Biochemist: The target is putative minor capsid protein 2: MIRIKAKMQWNTDPKVKVTKALEKAQVVLDEQVLKDSNYFIPKDTGQLEDSSIIASRIGEGELIWDTKYARKVYYGVDINFHTDMNPNAQALWFEAAKSRFLSDWVRAAGQEVKDNI

The starting binder is an antibody Fv: VH: QITLKESGPTLVKPTQTLTLTCTFSGFVLNTWKVSVSWIRQPPGKALEWLASINSKGIDFNNPSLKSRLTVTKDTSKNQVVLTMTNMDPVDTATYYCARARFKGRVFNVLDIWGQGTLVTVSS VL: DIQMTQSPSSLSTSVGDRVTITCRASQDIYIDLAWYQQKPGKAPKLLIYAADTLESGVASRFSGSGSGTDFTFTISSLQPEDVATYFCQQSNRLPYTFGQGTKLEIK

Predicted complex (target, then binder):
């Protein structure tokens, strides 16, 4: 099991209407982070990716890849993954996605908050 | 069998508020993998995604129309309601609701569409 | 916003011909692309999702390929019932955007 917490945090407590905007932004963030993480996911049968669809809690900041092999594959930086099913496949697929897409994630979530306050 | 159907006025005047109802059957909004989307198509023009609403009642709107759109749901009636304020003649279009699914590793696959309803905005 | 550009905007060809329509995204959308068919006066119908996956119940003469920014939709042998407008749509980033459409006619 690999569990990623993609929860937004603020330096101060927001007003009630800002809290509702943050809920919308959290859903946008979770969906995008899941999508972008799975862009790099090692794929054979698709079980690892499918487990994230079943186990993740979209809107709650919890992205979960829930197979017996998830930890081995995630931290398996020495594994030579086949790229015939996913040419972008690598270990540490969340960190790879974060390295590439973090600014897009921050902008999208921030824009959603801005549009709803 | 899965169906969606749009209902509401076919003629509105400029500045009025449009309310459209999507009534669906054969599926439920009970998982994050399924949502209902609203799409419009001006005559002879491209399709435009307007909004979606998820199983938790959280809606997402196209930024180009942001303050004008609200989408709500009534789960007990299998209905989704689009409200669009300050209608203008450029908003004349066929309005569709559709089931959006996560499938094949991809979000927002619009696999079942309603028949659409033409809304004309004129004086 | 991600712009989706289809080519050609219209196409007139003969029954039995191979038809190719392209869709280009303004940025990398991986495989997050679908193709829709819209016959005159009807709602769109999903043909292909995930760039290359045929929707259940859709004829095998339809196919899709591509990833990243460049995508292709093909009808291997055009049939009379394929007269329609075809749209691509990306779902990689909000707002989800459609191509402008390709109108397909028979000579």
């Amino acid at each position: 099991m690999i569990r990623i917490k993609a929860k937004m945090q603020w330096n101060t407590d927001p007003k009630v209407k800002v809290t509702k905007a943050l809920e919308k932004a959290q859903v946008v963030l979770d969906e995008q982070v899941l999508k972008d993480s799975n862009y790099f996911i090692p794929k054979d049968t698709g079980q690892l990716e499918d487990s994230s669809i079943i186990a993740s809690r979209i809107g709650e900041g919890e992205l979960i890849w829930d197979t017996k092999y998830a930890r081995k594959v995630y931290y398996g930086v020495d594994i030579n993954f086949h790229t015939d099913m996913n040419p972008n496949a690598q270990a540490l697929w969340f960190e790879a996605a974060k390295s590439r897409f973090l600014s897009d994630w921050v902008r999208a979530a921030g824009q959603e908050v801005k549009d709803n306050i | 069998q899965i169906t969606l159907k749009e209902s509401g006025p076919t003629l509105v005047k400029p500045t009025q508020t449009l309310t459209l109802t999507c009534t669906f059957s054969g599926f439920v909004l009970n998982t994050w993998k399924v949502s209902v989307s609203w799409i419009r198509q001006p005559p002879g023009k491209a399709l435009e995604w307007l909004a979606s609403i998820n199983s938790k009642g959280i809606d997402f709107n196209n930024p180009s129309l942001k303050s004008r759109l609200t989408v709500t749901k009534d789960t007990s009636k299998n209905q989704v309601v689009l409200t669009m304020t300050n209608m203008d003649p450029v908003d004349t279009a066929t309005y569709y609701c559709a089931r959006a699914r996560f499938k094949g590793r991809v979000f927002n696959v619009l696999d079942i569409w309603g028949q659409g309803t033409l809304v004309t905005v004129s004086s | 916003d991600i712009q989706m550009t289809q080519s050609p905007s219209s196409l007139s060809t003969s029954v039995g011909d191979r038809v190719t329509i392209t869709c280009r995204a303004s940025q990398d959308i991986y495989i997050d692309l679908a193709w829709y068919q819209q016959k005159p006066g009807k709602a769109p119908k999903l043909l292909i999702y995930a760039a290359d996956t045929l929707e259940s119940g859709v004829a095998s003469r339809f196919s899709g390929s591509g990833s990243g920014t460049d995508f292709t939709f093909t009808i291997s042998s055009l049939q009379p019932e394929d007269v329609a407008t075809y749209f691509c749509q990306q779902s990689n980033r909000l707002p989800y955007t459609f191509g402008q459409g390709t109108k397909l006619e028979i000579k």

Where do they meet?

Structural biologist: On a largely helical surface of the target. All structures and binding effects here are computed predictions, not experimental findings. Numbering runs sequentially along each chain; binder residues carry VH or VL, and unprefixed residues are the target's.

VH W32 lies against I53 and I58, while VH F60 covers K24, V27 and V28. CDR-H3 reaches E31, K35, E49 and I53, and the VL loops meet Q32, D36, Y39 and their neighbours.

Biochemist: How would you classify VH K33V: affinity-enhancing, affinity-reducing or neutral?

Structural biologist: Affinity-enhancing, in the prediction. The CDR-H1 lysine rests against I53, whereas valine only grazes it. Elsewhere, VH K56 and VH R105 gain hydrogen bonds to the target backbone at I58 and N38 respectively, and VH I58 meets E23. Removing a long, charged side chain may let the surrounding loops settle. This mutant becomes the baseline, the design that subsequent substitutions build on and are judged against.

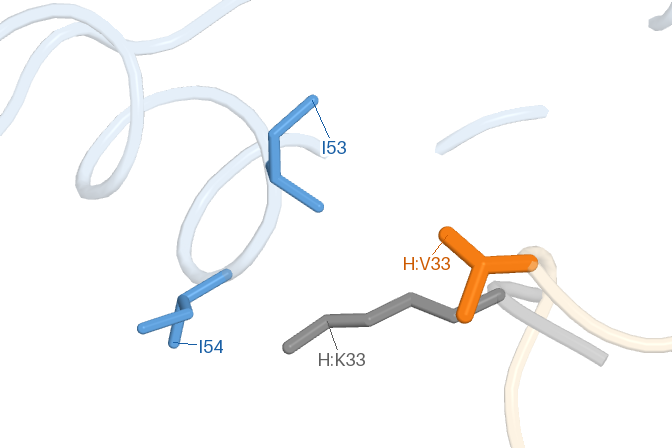
VH K33V beside target I53 and I54, with the old side chain gray, the new one orange and target residues blue. Dashes in these pictures mark polar contacts in a single prediction; the description keeps to bonds found in a majority of the models.

Biochemist: Is VH T31N/R105K likely to strengthen binding?

Structural biologist: No, it is predicted to weaken it greatly. VH T31 has no stable contact, but VH R105 in CDR-H3 forms a salt bridge with E49 and a hydrogen bond to the N38 backbone. The mutant cannot be placed reliably, so its contacts are unknown. Lysine keeps the charge without arginine's broad hydrogen-bonding group, which might matter, though either substitution could be responsible.

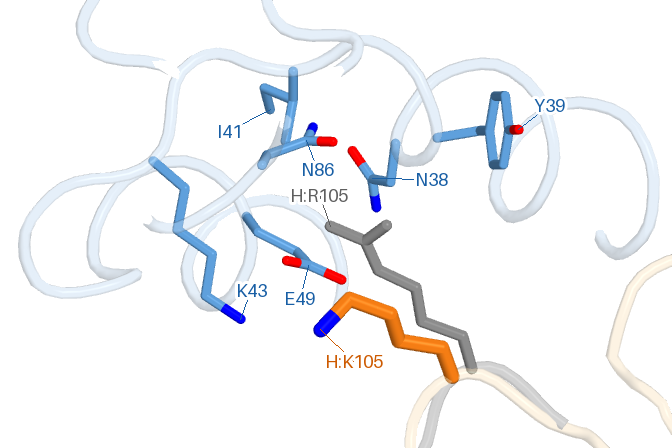
VH R105K laid onto the earlier design's pose, near target N38, K43 and E49.

Biochemist: What consequence does VH F60D/F102L have for binding?

Structural biologist: Predicted binding becomes much weaker. In the baseline, VH F60 in CDR-H2 lies across K24, V27, V28 and E112, and VH F102 in CDR-H3 touches I53. No dependable pose emerges for the mutant. A carboxylate facing valines and a glutamate is plausibly costly, but this pair does not separate the substitutions.

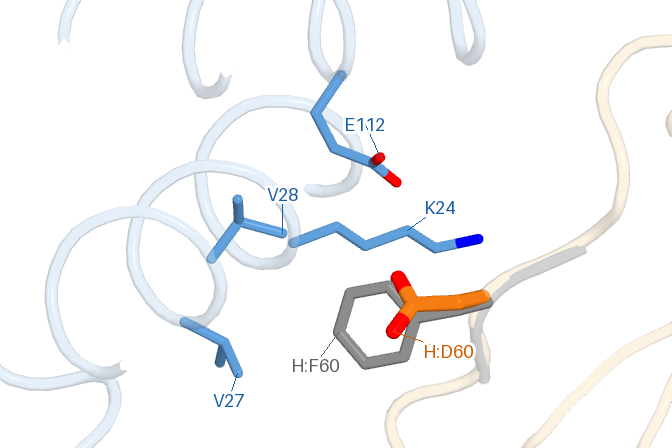
VH F60D superimposed on the earlier design's pose, with target K24, V27, V28 and E112.

Biochemist: Weaker or stronger: the binder with VL Y30R?

Structural biologist: Stronger, by a large predicted margin. The CDR-L1 tyrosine leans on F101. Arginine preserves that contact and adds salt bridges to D36 and D104, while VL R93 gains contact with A108. Arginine seems well suited to a patch where acids adjoin an aromatic ring, since it offers both a packing surface and a positive tip. This is the new baseline.

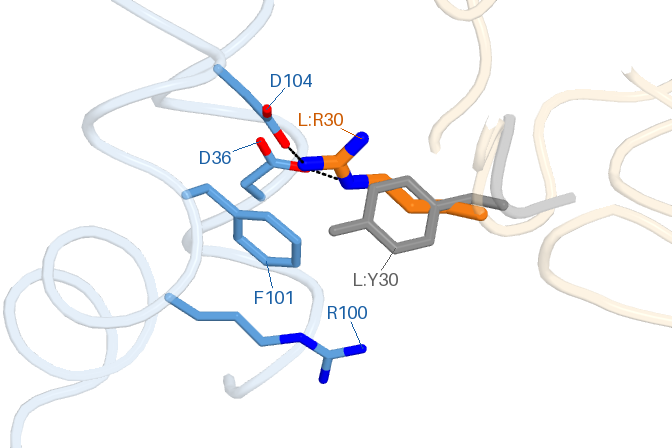
VL Y30R among target D36, R100, F101 and D104.

Biochemist: Does VH V33D retain less affinity than that baseline?

Structural biologist: No, its predicted affinity is about the same. Valine's glancing contact with I53 disappears, and aspartate finds no lasting partner. That suggests the earlier gain comes from losing lysine more than from acquiring valine. A tie leaves the baseline unchanged, so valine stays.

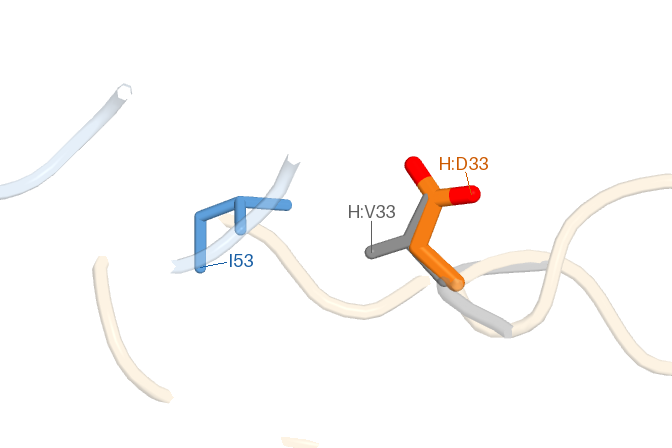
VH V33D next to target I53.

Biochemist: Summarise the binding consequence of VL R93G.

Structural biologist: Essentially unaltered binding is expected. This CDR-L3 arginine touches A108 but also sits near the positive R107. Glycine makes no stable contact, so lost packing and relieved repulsion may cancel, or the side chain may simply contribute little.

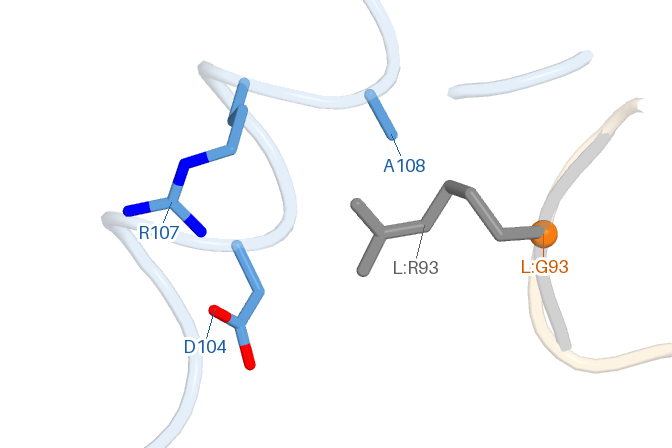
VL R93G with target D104, R107 and A108.

Biochemist: Is VH K56R/R105Y affinity-enhancing, affinity-reducing or neutral?

Structural biologist: Affinity-reducing, as modelled. VH R56 in CDR-H2 keeps the hydrogen bond to the target's I58 backbone but loses lysine's salt bridge with E60. VH Y105 lies against N38 and E49, giving up arginine's hydrogen bond and salt bridge there, along with its unfavorable proximity to K43.

Added packing, of VH V33 on I53 and VH F102 on K35, evidently does not compensate. The lost charge pairs are a reasonable explanation, though I cannot say which matters more.

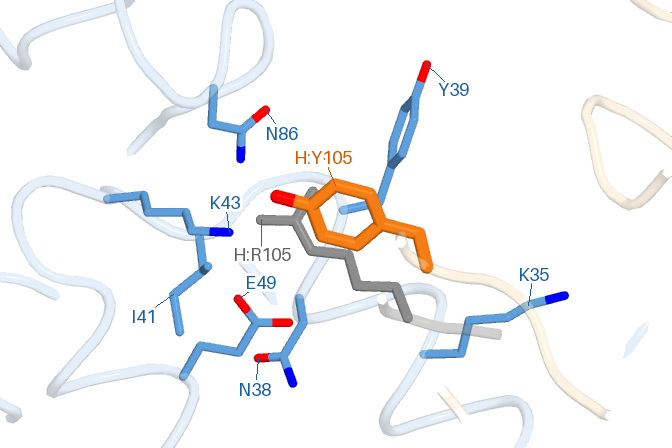
VH R105Y near target residues including N38, K43 and E49.

Biochemist: Is VH F60L likely to strengthen binding?

Structural biologist: No, it is predicted to be neutral. Phenylalanine contacts K24, V27 and E112 in this baseline; leucine contacts K24 and V28. VH I58 picks up V27, while VL R93 loses A108. A smaller hydrophobic side chain apparently covers this patch adequately.

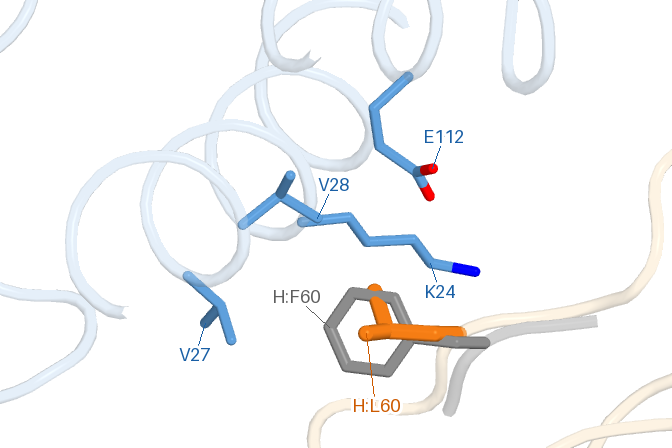
VH F60L facing target K24, V27, V28 and E112.

Biochemist: What does VH F107W do to binding?

Structural biologist: Very little, according to the prediction. This CDR-H3 phenylalanine lies against E31 and K35, and tryptophan retains only E31. The larger ring finds no additional partner, so extra aromatic surface seems to offer nothing here.

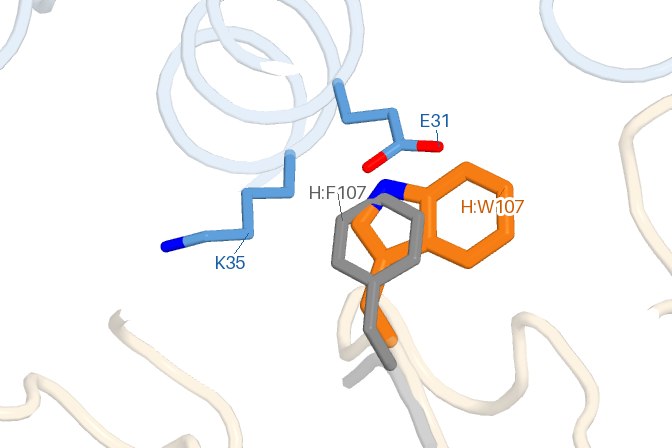
VH F107W beside target E31 and K35.

Biochemist: Weaker or stronger with VH F60H?

Structural biologist: Neither, as computed. Histidine keeps phenylalanine's contacts with V27 and E112 and trades packing against K24 for a hydrogen bond to its backbone. VH I58 gains V27, but VH D59 loses its backbone hydrogen bond with K24. A polar ring appears acceptable, perhaps because it still covers the patch and one hydrogen bond replaces another.

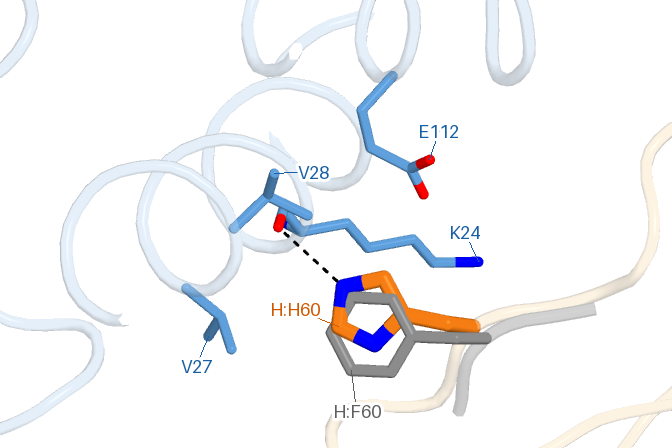
VH F60H with target K24, V27, V28 and E112.

Biochemist: Does VH F107Y/VL R93M retain less affinity than the baseline?

Structural biologist: No, it is expected to retain about as much. Tyrosine preserves the packing against E31 and K35 and adds a hydrogen bond to the E31 backbone. Methionine keeps the A108 contact without placing a positive charge near R107. Both look helpful, so the contacts do not explain the lack of improvement.

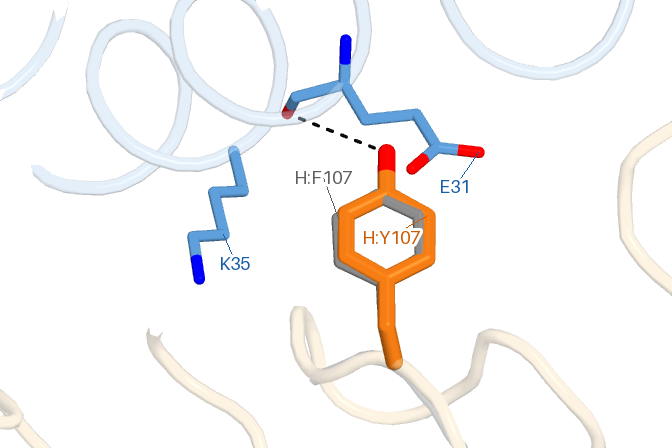
VH F107Y from the paired mutant, beside target E31 and K35.

Biochemist: How would you sum up VL L94Y?

Structural biologist: Predicted binding is about the same. The CDR-L3 leucine only brushes V28 and E112, while tyrosine sits more firmly against V28. That modest extra contact is apparently too little to matter.

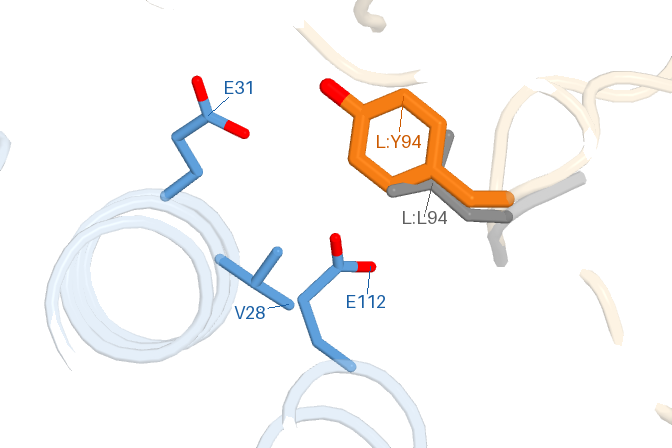
VL L94Y near target V28, E31 and E112.

Biochemist: Classify VH F107Y on its own.

Structural biologist: Neutral, in the prediction. Here tyrosine touches E31 but loses phenylalanine's contact with K35, and the hydrogen bond seen in the paired mutant is absent. The hydroxyl therefore seems not to provide a dependable anchor.

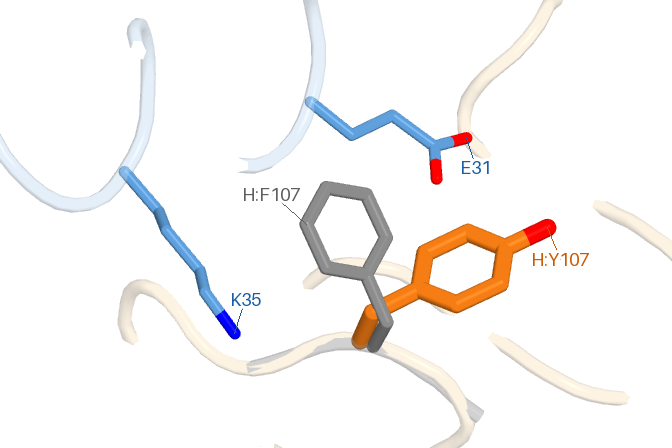
VH F107Y alone, with target E31 and K35.

Biochemist: Is VH F60S likely to strengthen binding?

Structural biologist: No, the prediction is weaker binding. Serine keeps none of the ring's contacts with K24, V27 and E112. VH I58 gains V27 and VH D59 loses its backbone hydrogen bond with K24, but both also happen with the tolerated histidine. The likelier cause is that serine is too small to cover a surface that phenylalanine, leucine and histidine all reach.

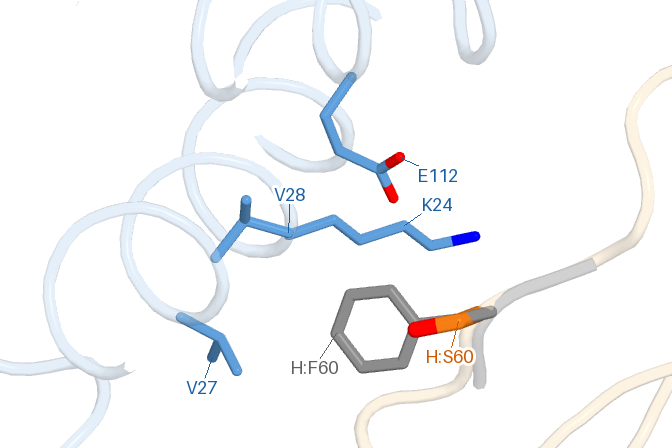
VH F60S opposite target K24, V27, V28 and E112.

Biochemist: What consequence does VH F102Y/F107I have?

Structural biologist: Modelled binding becomes stronger. VH Y102 keeps the I53 contact, adds packing against K35, and hydrogen-bonds to N38 and E49. VH I107 stays on K35 but releases E31. Beyond CDR-H3, VH V33 closes onto I53, and VL R30 gains Y39 and a hydrogen bond to the K35 backbone while losing its D104 salt bridge.

Tyrosine may suit the boundary between hydrophobic and polar surface, and the smaller isoleucine may allow a closer fit. The gain belongs to the pair, and both enter the baseline.

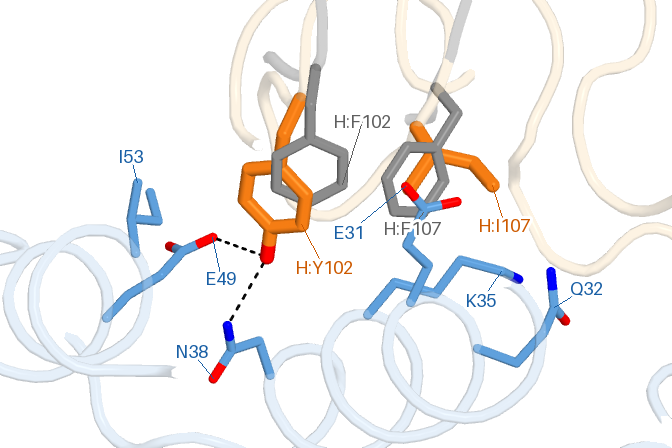
VH F102Y/F107I among target E31, K35, N38, E49 and I53.

Biochemist: Is the binder weaker or stronger with VH D59N?

Structural biologist: Neither, by the prediction. The CDR-H2 aspartate has a salt bridge and a backbone hydrogen bond with K24; asparagine retains just the hydrogen bond. This charge pair looks dispensable, possibly because it barely repays the cost of displacing water.

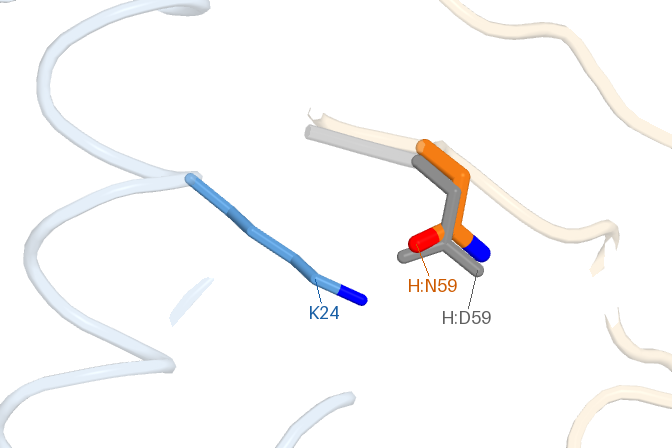
VH D59N beside target K24.

Biochemist: Does VH Y102L retain less affinity than the baseline?

Structural biologist: No, computed affinity is about the same. Leucine holds I53 but loses tyrosine's packing against K35 and its hydrogen bonds to N38 and E49. VH V33 leaves I53, VH I107 leaves K35, and VL R30 loses its bond to the K35 backbone. In return, VH R105 settles against E49 and VL R30 regains the D104 salt bridge.

Those adjustments may compensate, so the tyrosine's hydrogen bonds seem not to be essential. Tolerance of leucine also points toward VH F60D as the trouble in VH F60D/F102L, although the background differs.

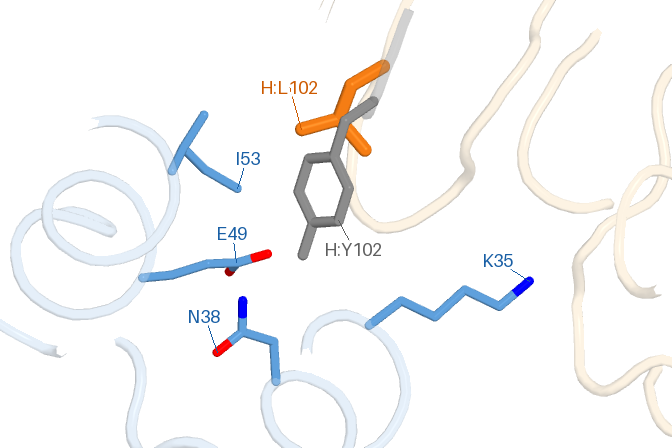
VH Y102L with target K35, N38, E49 and I53.

Biochemist: Which design comes out best overall?

Structural biologist: The one carrying VH K33V/F102Y/F107I and VL Y30R. It is predicted to bind far better than the starting Fv, with a confidently modelled interface.

Its sequence is: VH: QITLKESGPTLVKPTQTLTLTCTFSGFVLNTWVVSVSWIRQPPGKALEWLASINSKGIDFNNPSLKSRLTVTKDTSKNQVVLTMTNMDPVDTATYYCARARYKGRVINVLDIWGQGTLVTVSS VL: DIQMTQSPSSLSTSVGDRVTITCRASQDIRIDLAWYQQKPGKAPKLLIYAADTLESGVASRFSGSGSGTDFTFTISSLQPEDVATYFCQQSNRLPYTFGQGTKLEIK

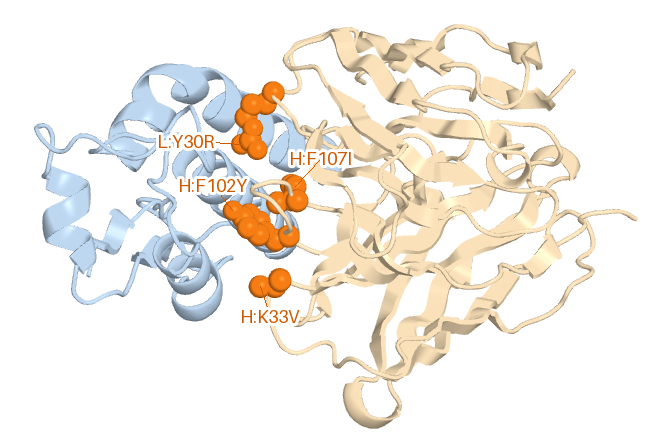
The whole final complex, with the target pale blue, the binder pale orange and side chains that differ from the start as orange spheres.

Biochemist: What does this target want from a binder?

Structural biologist: The predictions most clearly favor arginine at VL 30, pairing with D36 and resting against F101. At VH 60 they favor enough bulk to cover the patch around K24, V27 and V28: phenylalanine, leucine or histidine. At VH 33, valine or aspartate is preferred to lysine. In CDR-H3, they favor tyrosine or leucine at VH 102 against I53, together with isoleucine at VH 107. VH W32 also carries the modelled interface, across E31, L34, I53 and I58, though no mutant tests it.

They argue against serine, and probably aspartate, at VH 60. Keeping VH K56 and VH R105 looks prudent, although that evidence comes only from paired substitutions. VH 59, VL 93 and VL 94 tolerate the replacements tried, and larger aromatic side chains at VH 107 bring no predicted benefit.